# Designing a nanobody against a bacterial HD-GYP domain-containing protein

The target is an HD-GYP domain-containing protein from bacteria.

Target sequence: MALGDVYDALISRRVYKPPFSHRRAVEIIQEGRGGHFDPQVVDAFIACQEDLRQIALAHANHQDELEALEQTDDRRLTYSR

Starting nanobody, numbered sequentially rather than by an antibody scheme: QVQLVESGGGSVQAGGSLRLSCAASGVTDGIFEMGWFRQAPGKQREFVAAIDVGDGDTYYADSVKGRFTITRDNAKNTMYLQMDSLKPEDTAVYYCNADGIDRGGSIAEYWGQGTQVTVSS

The two are predicted to dock like this:
């Protein structure tokens, strides 16, 4: 539950900022593993990350959110687009 | 919580340089990205530069690439923006920004109060 909310916040457009890409959002969550986030919860999130990405794609409201969720390479899209 | 305090703003002639600082204090261990935004009179606040706290990757708005450099001193929890080859168009209030995970595990965004940069032609 809590990581789903964190993921959604990261991939959503903010007032002055583009959303993070799916890849970067997952990295941020992984970086918190064992610190801010319970390792088992992070591992469950990683196992279902594609399902979460598909749900986010279905509900995206802005073009930059769609592009961030569809980004598949190592490049980050957050500010350069 | 996290507090951000900017410094280093001022007036300079076109072609000159300034270095902005942003000191972060409080519960800073959850910060994963820091950056600079600016707002000129009558315009919307816009992205200038960002730095990833974990891997150190940097990102720049096209209008400042090659002229501005963002860096971070991990030991001091302080981020810097070196601004070279300044133009009158860079005149704005510059805001420090941070994204982090708070103690409850939620994403939090923090802003400083801003520091004025004025570039005279």
């Amino acid at each position: 539950m809590a990581l789903g909310d964190v993921y959604d916040a990261l991939i959503s457009r903010r007032v002055y900022k583009p959303p993070f890409s799916h890849r970067r959002a997952v990295e941020i969550i992984q970086e918190g593993r064992g610190g801010h986030f319970d390792p088992q919860v992070v591992d469950a999130f990683i196992a279902c990350q594609e399902d979460l990405r598909q749900i986010a794609l279905a509900h995206a409201n802005h073009q930059d959110e769609l592009e961030a969720l569809e980004q598949t390479d190592d490049r980050r899209l957050t500010y350069s687009r | 919580q996290v507090q951000l305090v900017e410094s280093g703003g001022g007036s300079v002639q076109a072609g000159g340089s300034l270095r902005l600082s942003c000191a972060a204090s409080g519960v800073t261990d959850g910060i994963f990205e820091m950056g600079w935004f600016r707002q000129a009179p009558g315009k919307q606040r816009e992205f200038v530069a960002a730095i990833d706290v974990g891997d150190g990757d940097t990102y720049y708005a096209d209008s400042v690439k090659g002229r501005f450099t963002i860096t971070r001193d991990n030991a001091k929890n302080t981020m810097y923006l070196q601004m070279d080859s300044l133009k009158p168009e860079d005149t704005a209030v510059y805001y420090c920004n941070a994204d982090g995970i708070d103690r409850g595990g939620s994403i939090a965004e923090y802003w400083g109060q801003g520091t004025q940069v004025t570039v005279s032609s």

All structures and outcomes here are computed, not measured, with each substitution judged by how a model rates the predicted interface.

## CDR1 and its neighbors around target F20 and I28

What happens when the binder takes F32→Q, A50→G and D99→R together?

Prediction: The mutant scores below the starting design. Originally, binder F32 rests against target L10, F20 and I28, A50 touches target Y79, and D99 forms salt bridges with target R14 and K17. The mutant cannot be placed reliably, but lost hydrophobic packing and charge repulsion are both plausible causes.

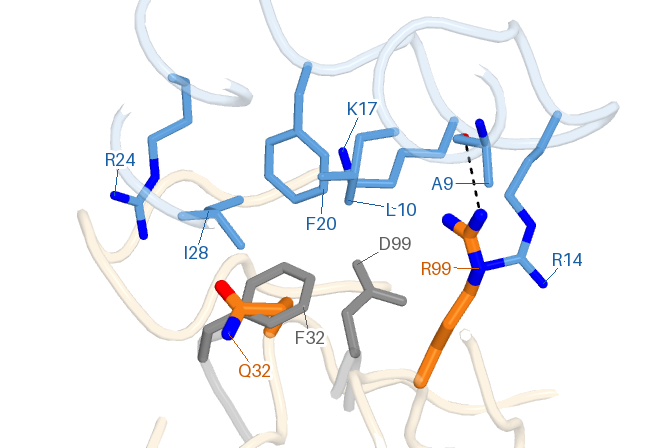
F32→Q and D99→R near target L10, R14, K17, F20 and I28, with old side chains gray, new ones orange and target residues blue. Only one of the repeated predictions is pictured each time, with dashes for its possible hydrogen bonds; the description keeps to bonds found in a majority of the models.

How does E33→V in CDR1 fare alone?

Prediction: It is harmful. Glutamate lies against target F20 and Y79, whereas the shorter, branched valine reaches only F20. Reach may matter more than hydrophobicity here.

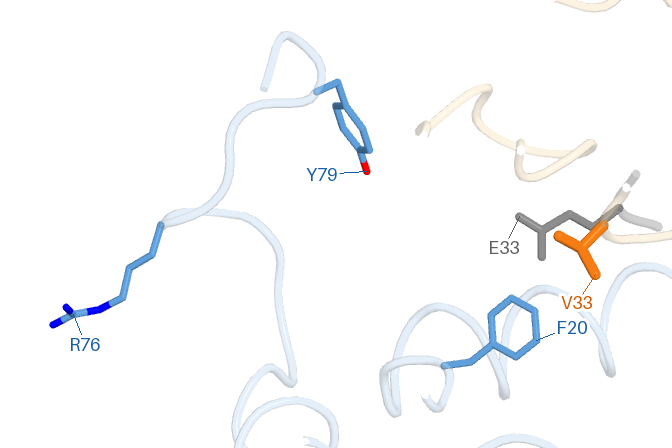
E33→V beside target F20, R76 and Y79.

What about G30→F with D52→S and N97→S?

Prediction: The set is harmless but no better, and is not kept. Binder F30 gains packing against target I28, E31, G32 and H36. S52 replaces a salt bridge to target R24 with a hydrogen bond, and S97 preserves the hydrogen bond to target K17. Gains and losses may cancel.

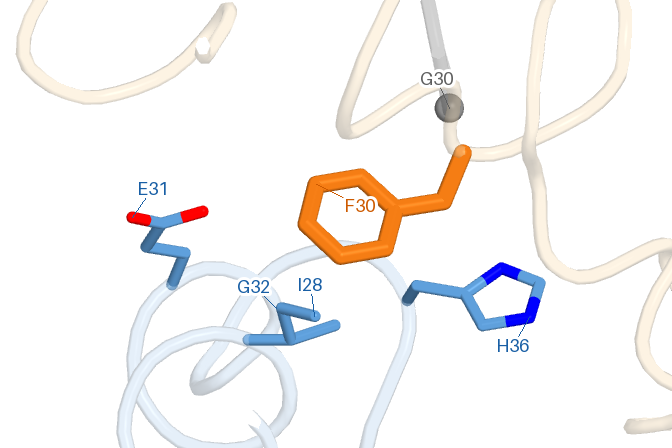
G30→F beside target I28, E31, G32 and H36.

How does the model judge F32→Y, D99→P and G105→R?

Prediction: The mutant is far less likely to bind, and its position on the target is uncertain. Proline cannot reproduce the salt bridges to target R14 and K17, tyrosine brings a hydroxyl to a hydrophobic patch, and arginine adds bulk near target V6 and F37. Any of these could contribute.

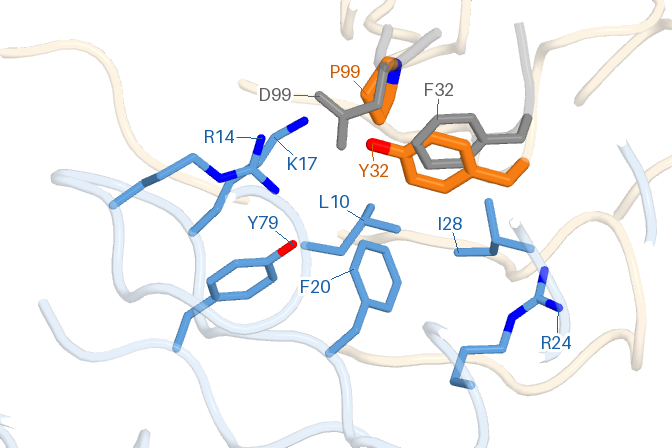
F32→Y and D99→P near target L10, R14, K17, F20 and I28.

What if E33→V is joined by D52→E and I107→W?

Prediction: The modelled interface deteriorates sharply, leaving no dependable arrangement of the chains. Binder I107 had fitted against target V6, A9 and L10, where tryptophan may be too large. Its share is uncertain, since V33 is already unfavorable and the partner of target R24 also changes.

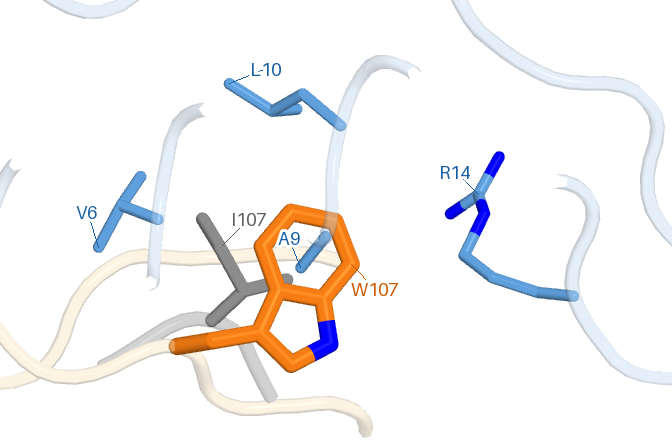
I107→W beside target V6, A9, L10 and R14.

Where do E33→Y, D52→G and Y59→N leave the design?

Prediction: They are disfavored by the calculation. Binder Y33 contacts target F20 and L77 and hydrogen-bonds to target R24, while N59 also meets target L77. However, position 33 loses target Y79 and glycine gives up the salt bridge to target R24, which may outweigh the additions.

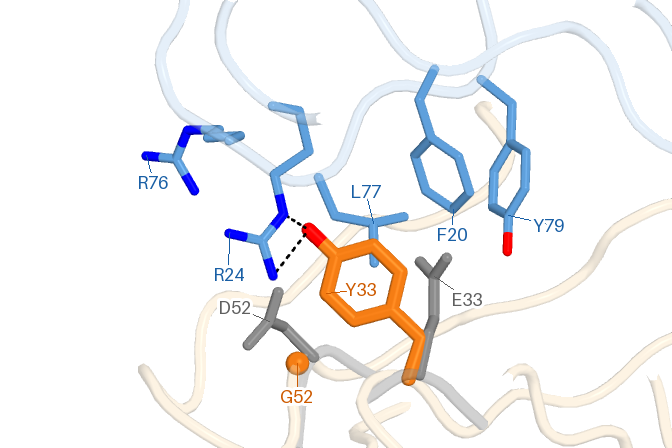
E33→Y and D52→G among target F20, R24, R76, L77 and Y79.

## Polar contacts with target K17, R24 and Y79

Do D52→E, D102→T and E109→D make a difference?

Prediction: The mutant scores about level with the start. Binder E52 still pairs with target R24, though near the like-charged target E27, and D109 still pairs with target K17. Position 102 only grazes target H36 either way. Both salt bridges seem to tolerate a change in side-chain length.

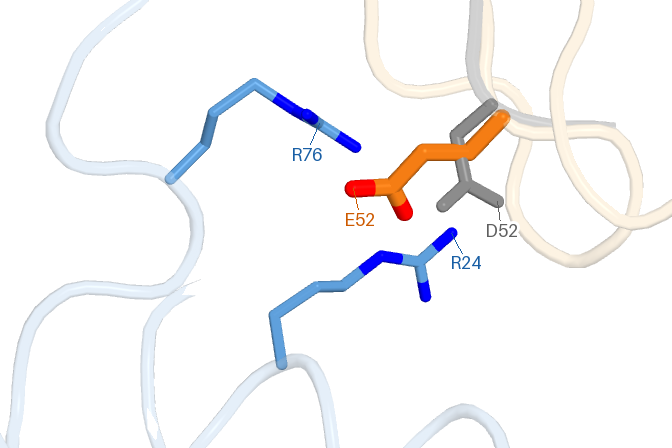
D52→E beside target R24 and R76.

What follows from removing a charge with E33→Q?

Prediction: The substitution is harmless. Glutamine stays against target F20 and hydrogen-bonds to target Y79. Set beside the valine result, this suggests that length and polarity count for more than negative charge.

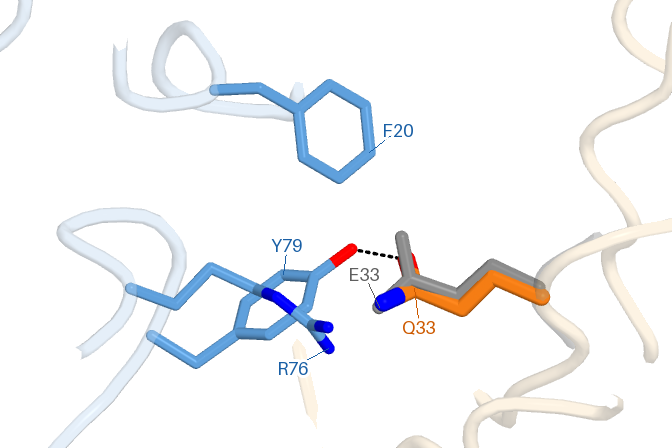
E33→Q beside target F20, R76 and Y79.

## Target H36 and the neighboring hydrophobic surface

How does CDR3 respond to I101→L?

Prediction: The modelled interface holds steady. Leucine covers target H36 and F37 as isoleucine does, and adds a backbone hydrogen bond to H36, while binder I107 loses its packing with target A9. Either hydrophobic shape appears to serve.

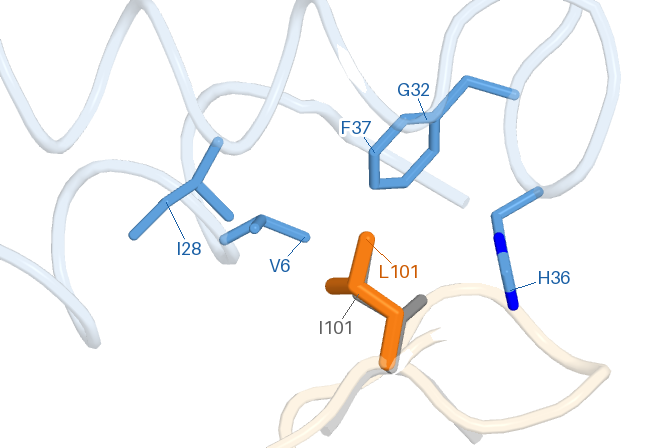
I101→L among target V6, I28, G32, H36 and F37.

And next door, what does D102→E do?

Prediction: Binding is about as likely as before, by the model. Both acids merely brush target H36, so the extra length apparently finds little to engage.

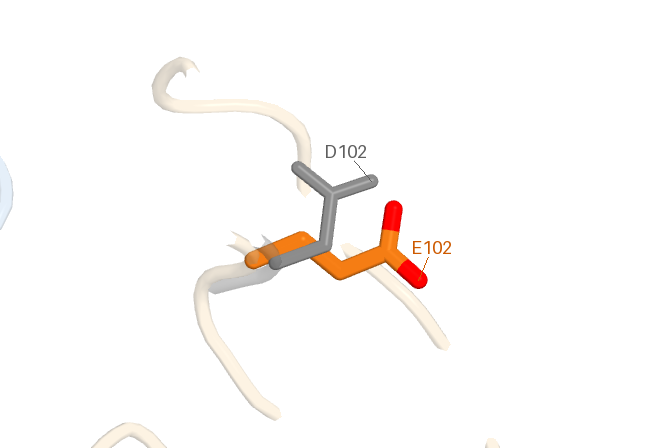
D102→E, with no target residue near enough to draw.

What comes of G30→E in CDR1?

Prediction: The calculation is indifferent. Glutamate settles against target H36, which glycine hardly reaches, but the added contact brings no clear benefit. The starting design remains the running best.

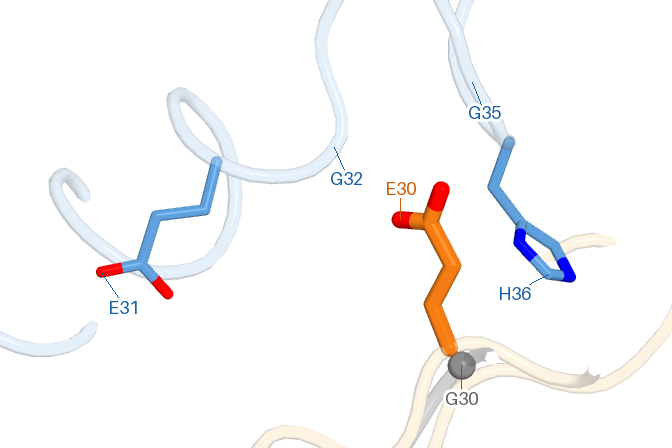
G30→E beside target E31, G32, G35 and H36.

How do F32→D, E33→I and I107→T fare together?

Prediction: They are strongly disfavored, and the model finds no convincing placement. Aspartate and threonine put smaller, more polar groups where hydrophobic ones covered the surface around target L10. Isoleucine at 33 may also share valine's shortcoming, but the effects cannot be separated.

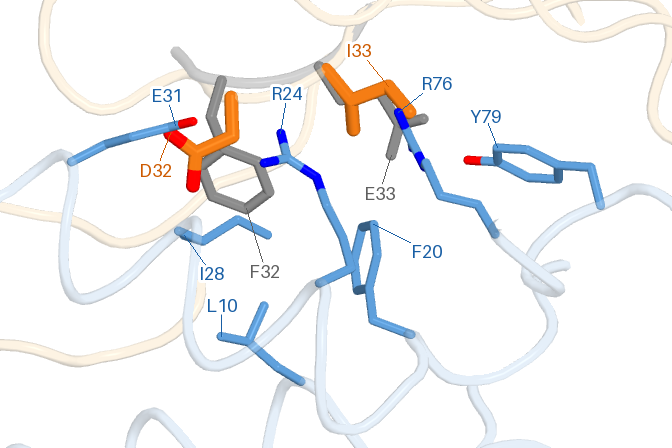
F32→D and E33→I, overlaid on the earlier design's pose, near target L10, F20, I28 and Y79.

## The helix carrying target I28 and E31, and its surroundings

What does G54→S do in CDR2?

Prediction: It is helpful, and this mutant becomes the running best. Glycine has no consistent contact with the target, whereas serine hydrogen-bonds to target E31. A small hydroxyl donor suits a carboxylate, which plausibly explains the gain. S54 is carried forward.

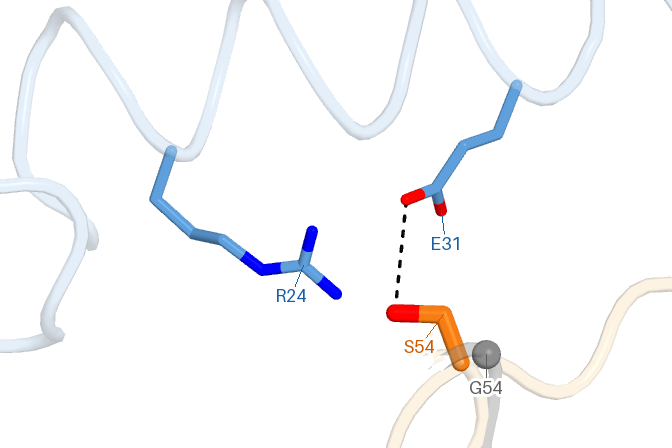
G54→S beside target R24 and E31.

On that background, what is the effect of D29→S, E33→R and I107→V?

Prediction: The mutant scores below the running best, in which binder E33 forms a salt bridge with target R76. Arginine keeps the contacts with target F20 and Y79, but loses that bridge and sits near the positive target R14 and K17. V107 loses target V6, and position 29 stays peripheral. Repulsion is a reasonable suspect, though not isolated.

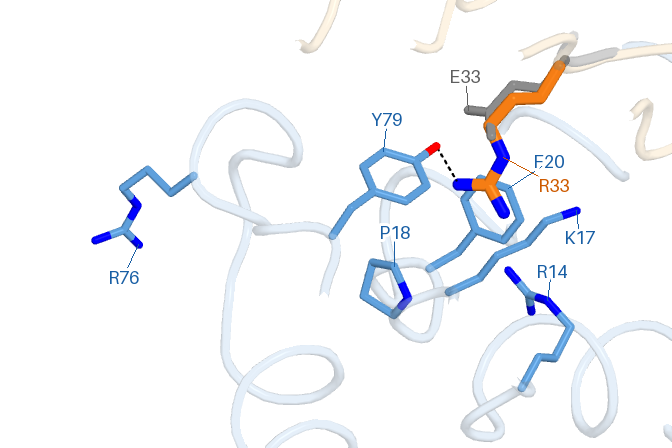
E33→R among target R14, K17, F20, R76 and Y79.

What happens when F32→I removes the aromatic ring?

Prediction: The substitution is harmless, though not adopted. Isoleucine keeps target I28 but loses target L10 and F20. Meanwhile, binder D52 and D57 gain salt bridges to target R75, and S54 a hydrogen bond to target R24. These may compensate for the reduced packing.

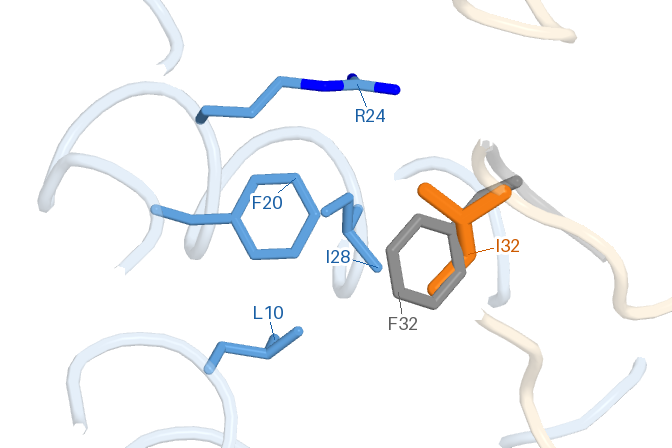
F32→I beside target L10, F20, R24 and I28.

## The target loops around K17, F37 and L77

How do Y59→A, G105→S and I107→V compare with the running best?

Prediction: The modelled interface improves, and all three pass into a new running best. Binder A59 nestles against target L77 and Y79, where tyrosine made no stable contact. S105 hydrogen-bonds to the backbone of target H36 and touches target F37, while V107 here retains target V6, A9 and L10. Binder E33 also gains target L77, and S54 and D55 engage target R76. A smaller residue at 59 may let this target loop approach, but no substitution can claim the credit alone.

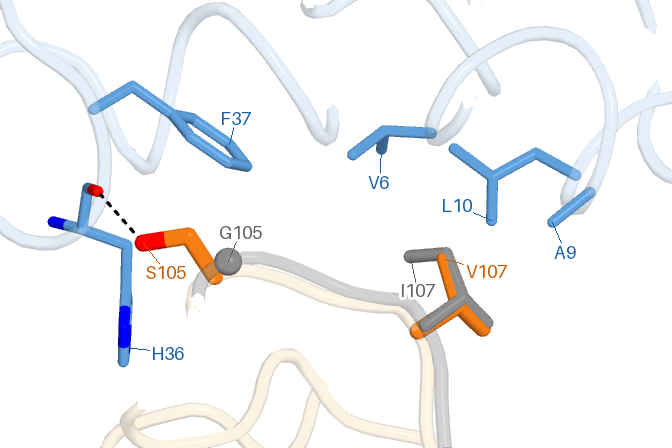
I107→V and G105→S among target V6, A9, L10, H36 and F37.

What is the result of N97→V at the base of CDR3?

Prediction: The mutant is much less likely to bind, by the model. Valine's side chain cannot make asparagine's hydrogen bond to target K17 and scarcely meets that residue. The recently gained contacts of binder E33, S54 and D55 with target L77 and R76 also disappear. Serine kept the bond in an earlier, neutral combination, so a polar partner for the lysine seems important.

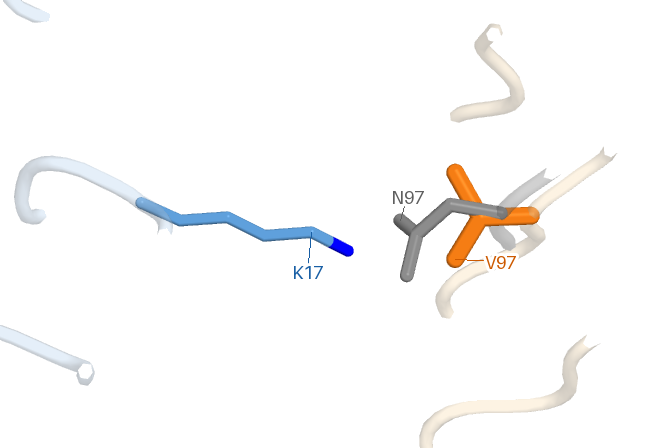
N97→V beside target K17.

Does D102→N change anything?

Prediction: It scores on a par with the running best and is not kept. Position 102 now makes a backbone hydrogen bond to target H36 with either residue, consistent with its side chain mattering little.

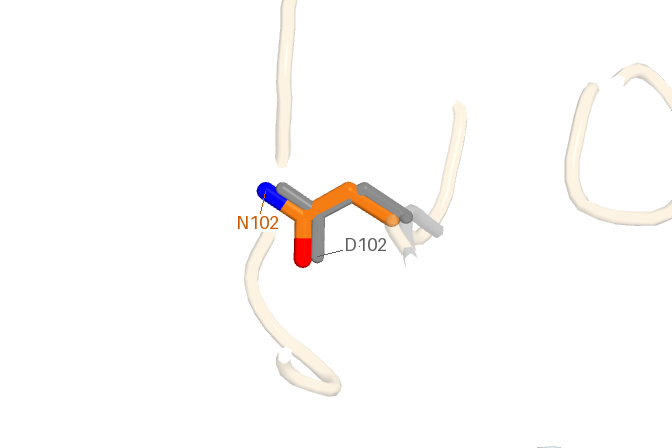
D102→N, with no target residue within drawing range.

How does A59→N affect the interface?

Prediction: It is harmful. Asparagine only skims target R76, T78 and Y79, giving up alanine's packing against target L77 and Y79. Binder S54 switches from target R76 back to target E31, and D55 loses its packing with target R76. Alanine appears to suit this loop better than the larger, polar amide.

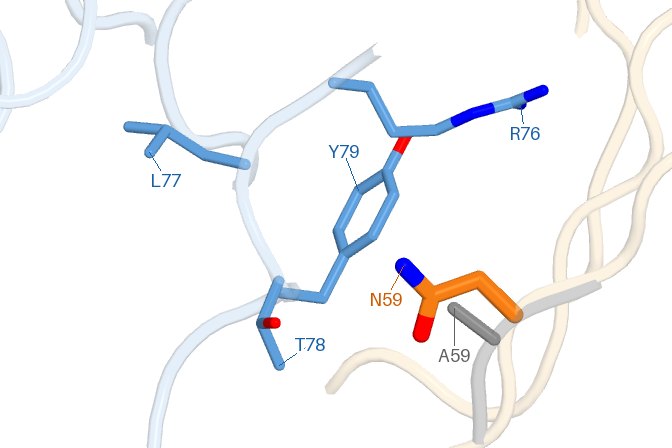
A59→N beside target R76, L77, T78 and Y79.

## The interface as a whole

The best design carries G54→S, Y59→A, G105→S and I107→V. It scores far above the start, although confidence in its predicted interface is only moderate.

Final sequence: QVQLVESGGGSVQAGGSLRLSCAASGVTDGIFEMGWFRQAPGKQREFVAAIDVSDGDTAYADSVKGRFTITRDNAKNTMYLQMDSLKPEDTAVYYCNADGIDRGSSVAEYWGQGTQVTVSS

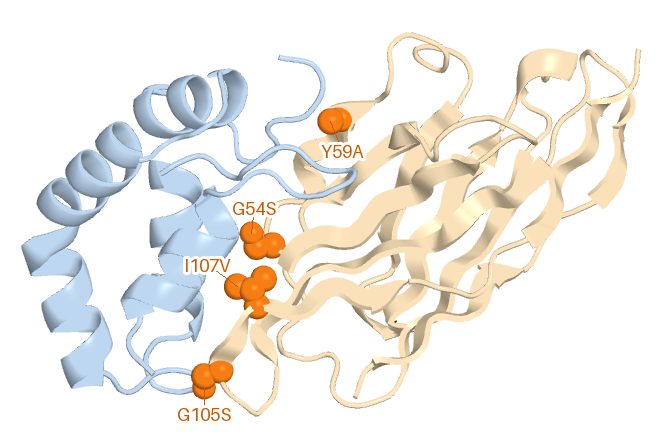
The final complex, with the target pale blue, the binder pale orange and side chains that differ from the start as orange spheres.

The predictions favor moderately sized hydrophobic residues over the target's nonpolar surface: valine or isoleucine at binder 107 against target V6, A9 and L10, isoleucine or leucine at 101 against target H36 and F37, and phenylalanine or isoleucine at 32 beside target I28. Binder F47, A50 and the small A59 meet target Y79, while framework residues F37, R45 and W111, never varied, surround target Y16.

Among polar contacts, they favor acids at binder 99 and 109 and a hydrogen-bonding residue at 97, all facing target K17, with D99 also reaching target R14. Binder D52, S54 and D55 engage target R76, and D52 also pairs with target R24. Position 33 suits glutamate or glutamine, and serine at 105 fits beside target H36, while positions 30 and 102 are permissive.

The clearest things to avoid are valine at 33 or 97 and asparagine at 59. On the weaker evidence of combined substitutions, the predictions also disfavor losing the acid at 99, arginine at 33 or 105, polar residues at 32, and tryptophan or threonine at 107.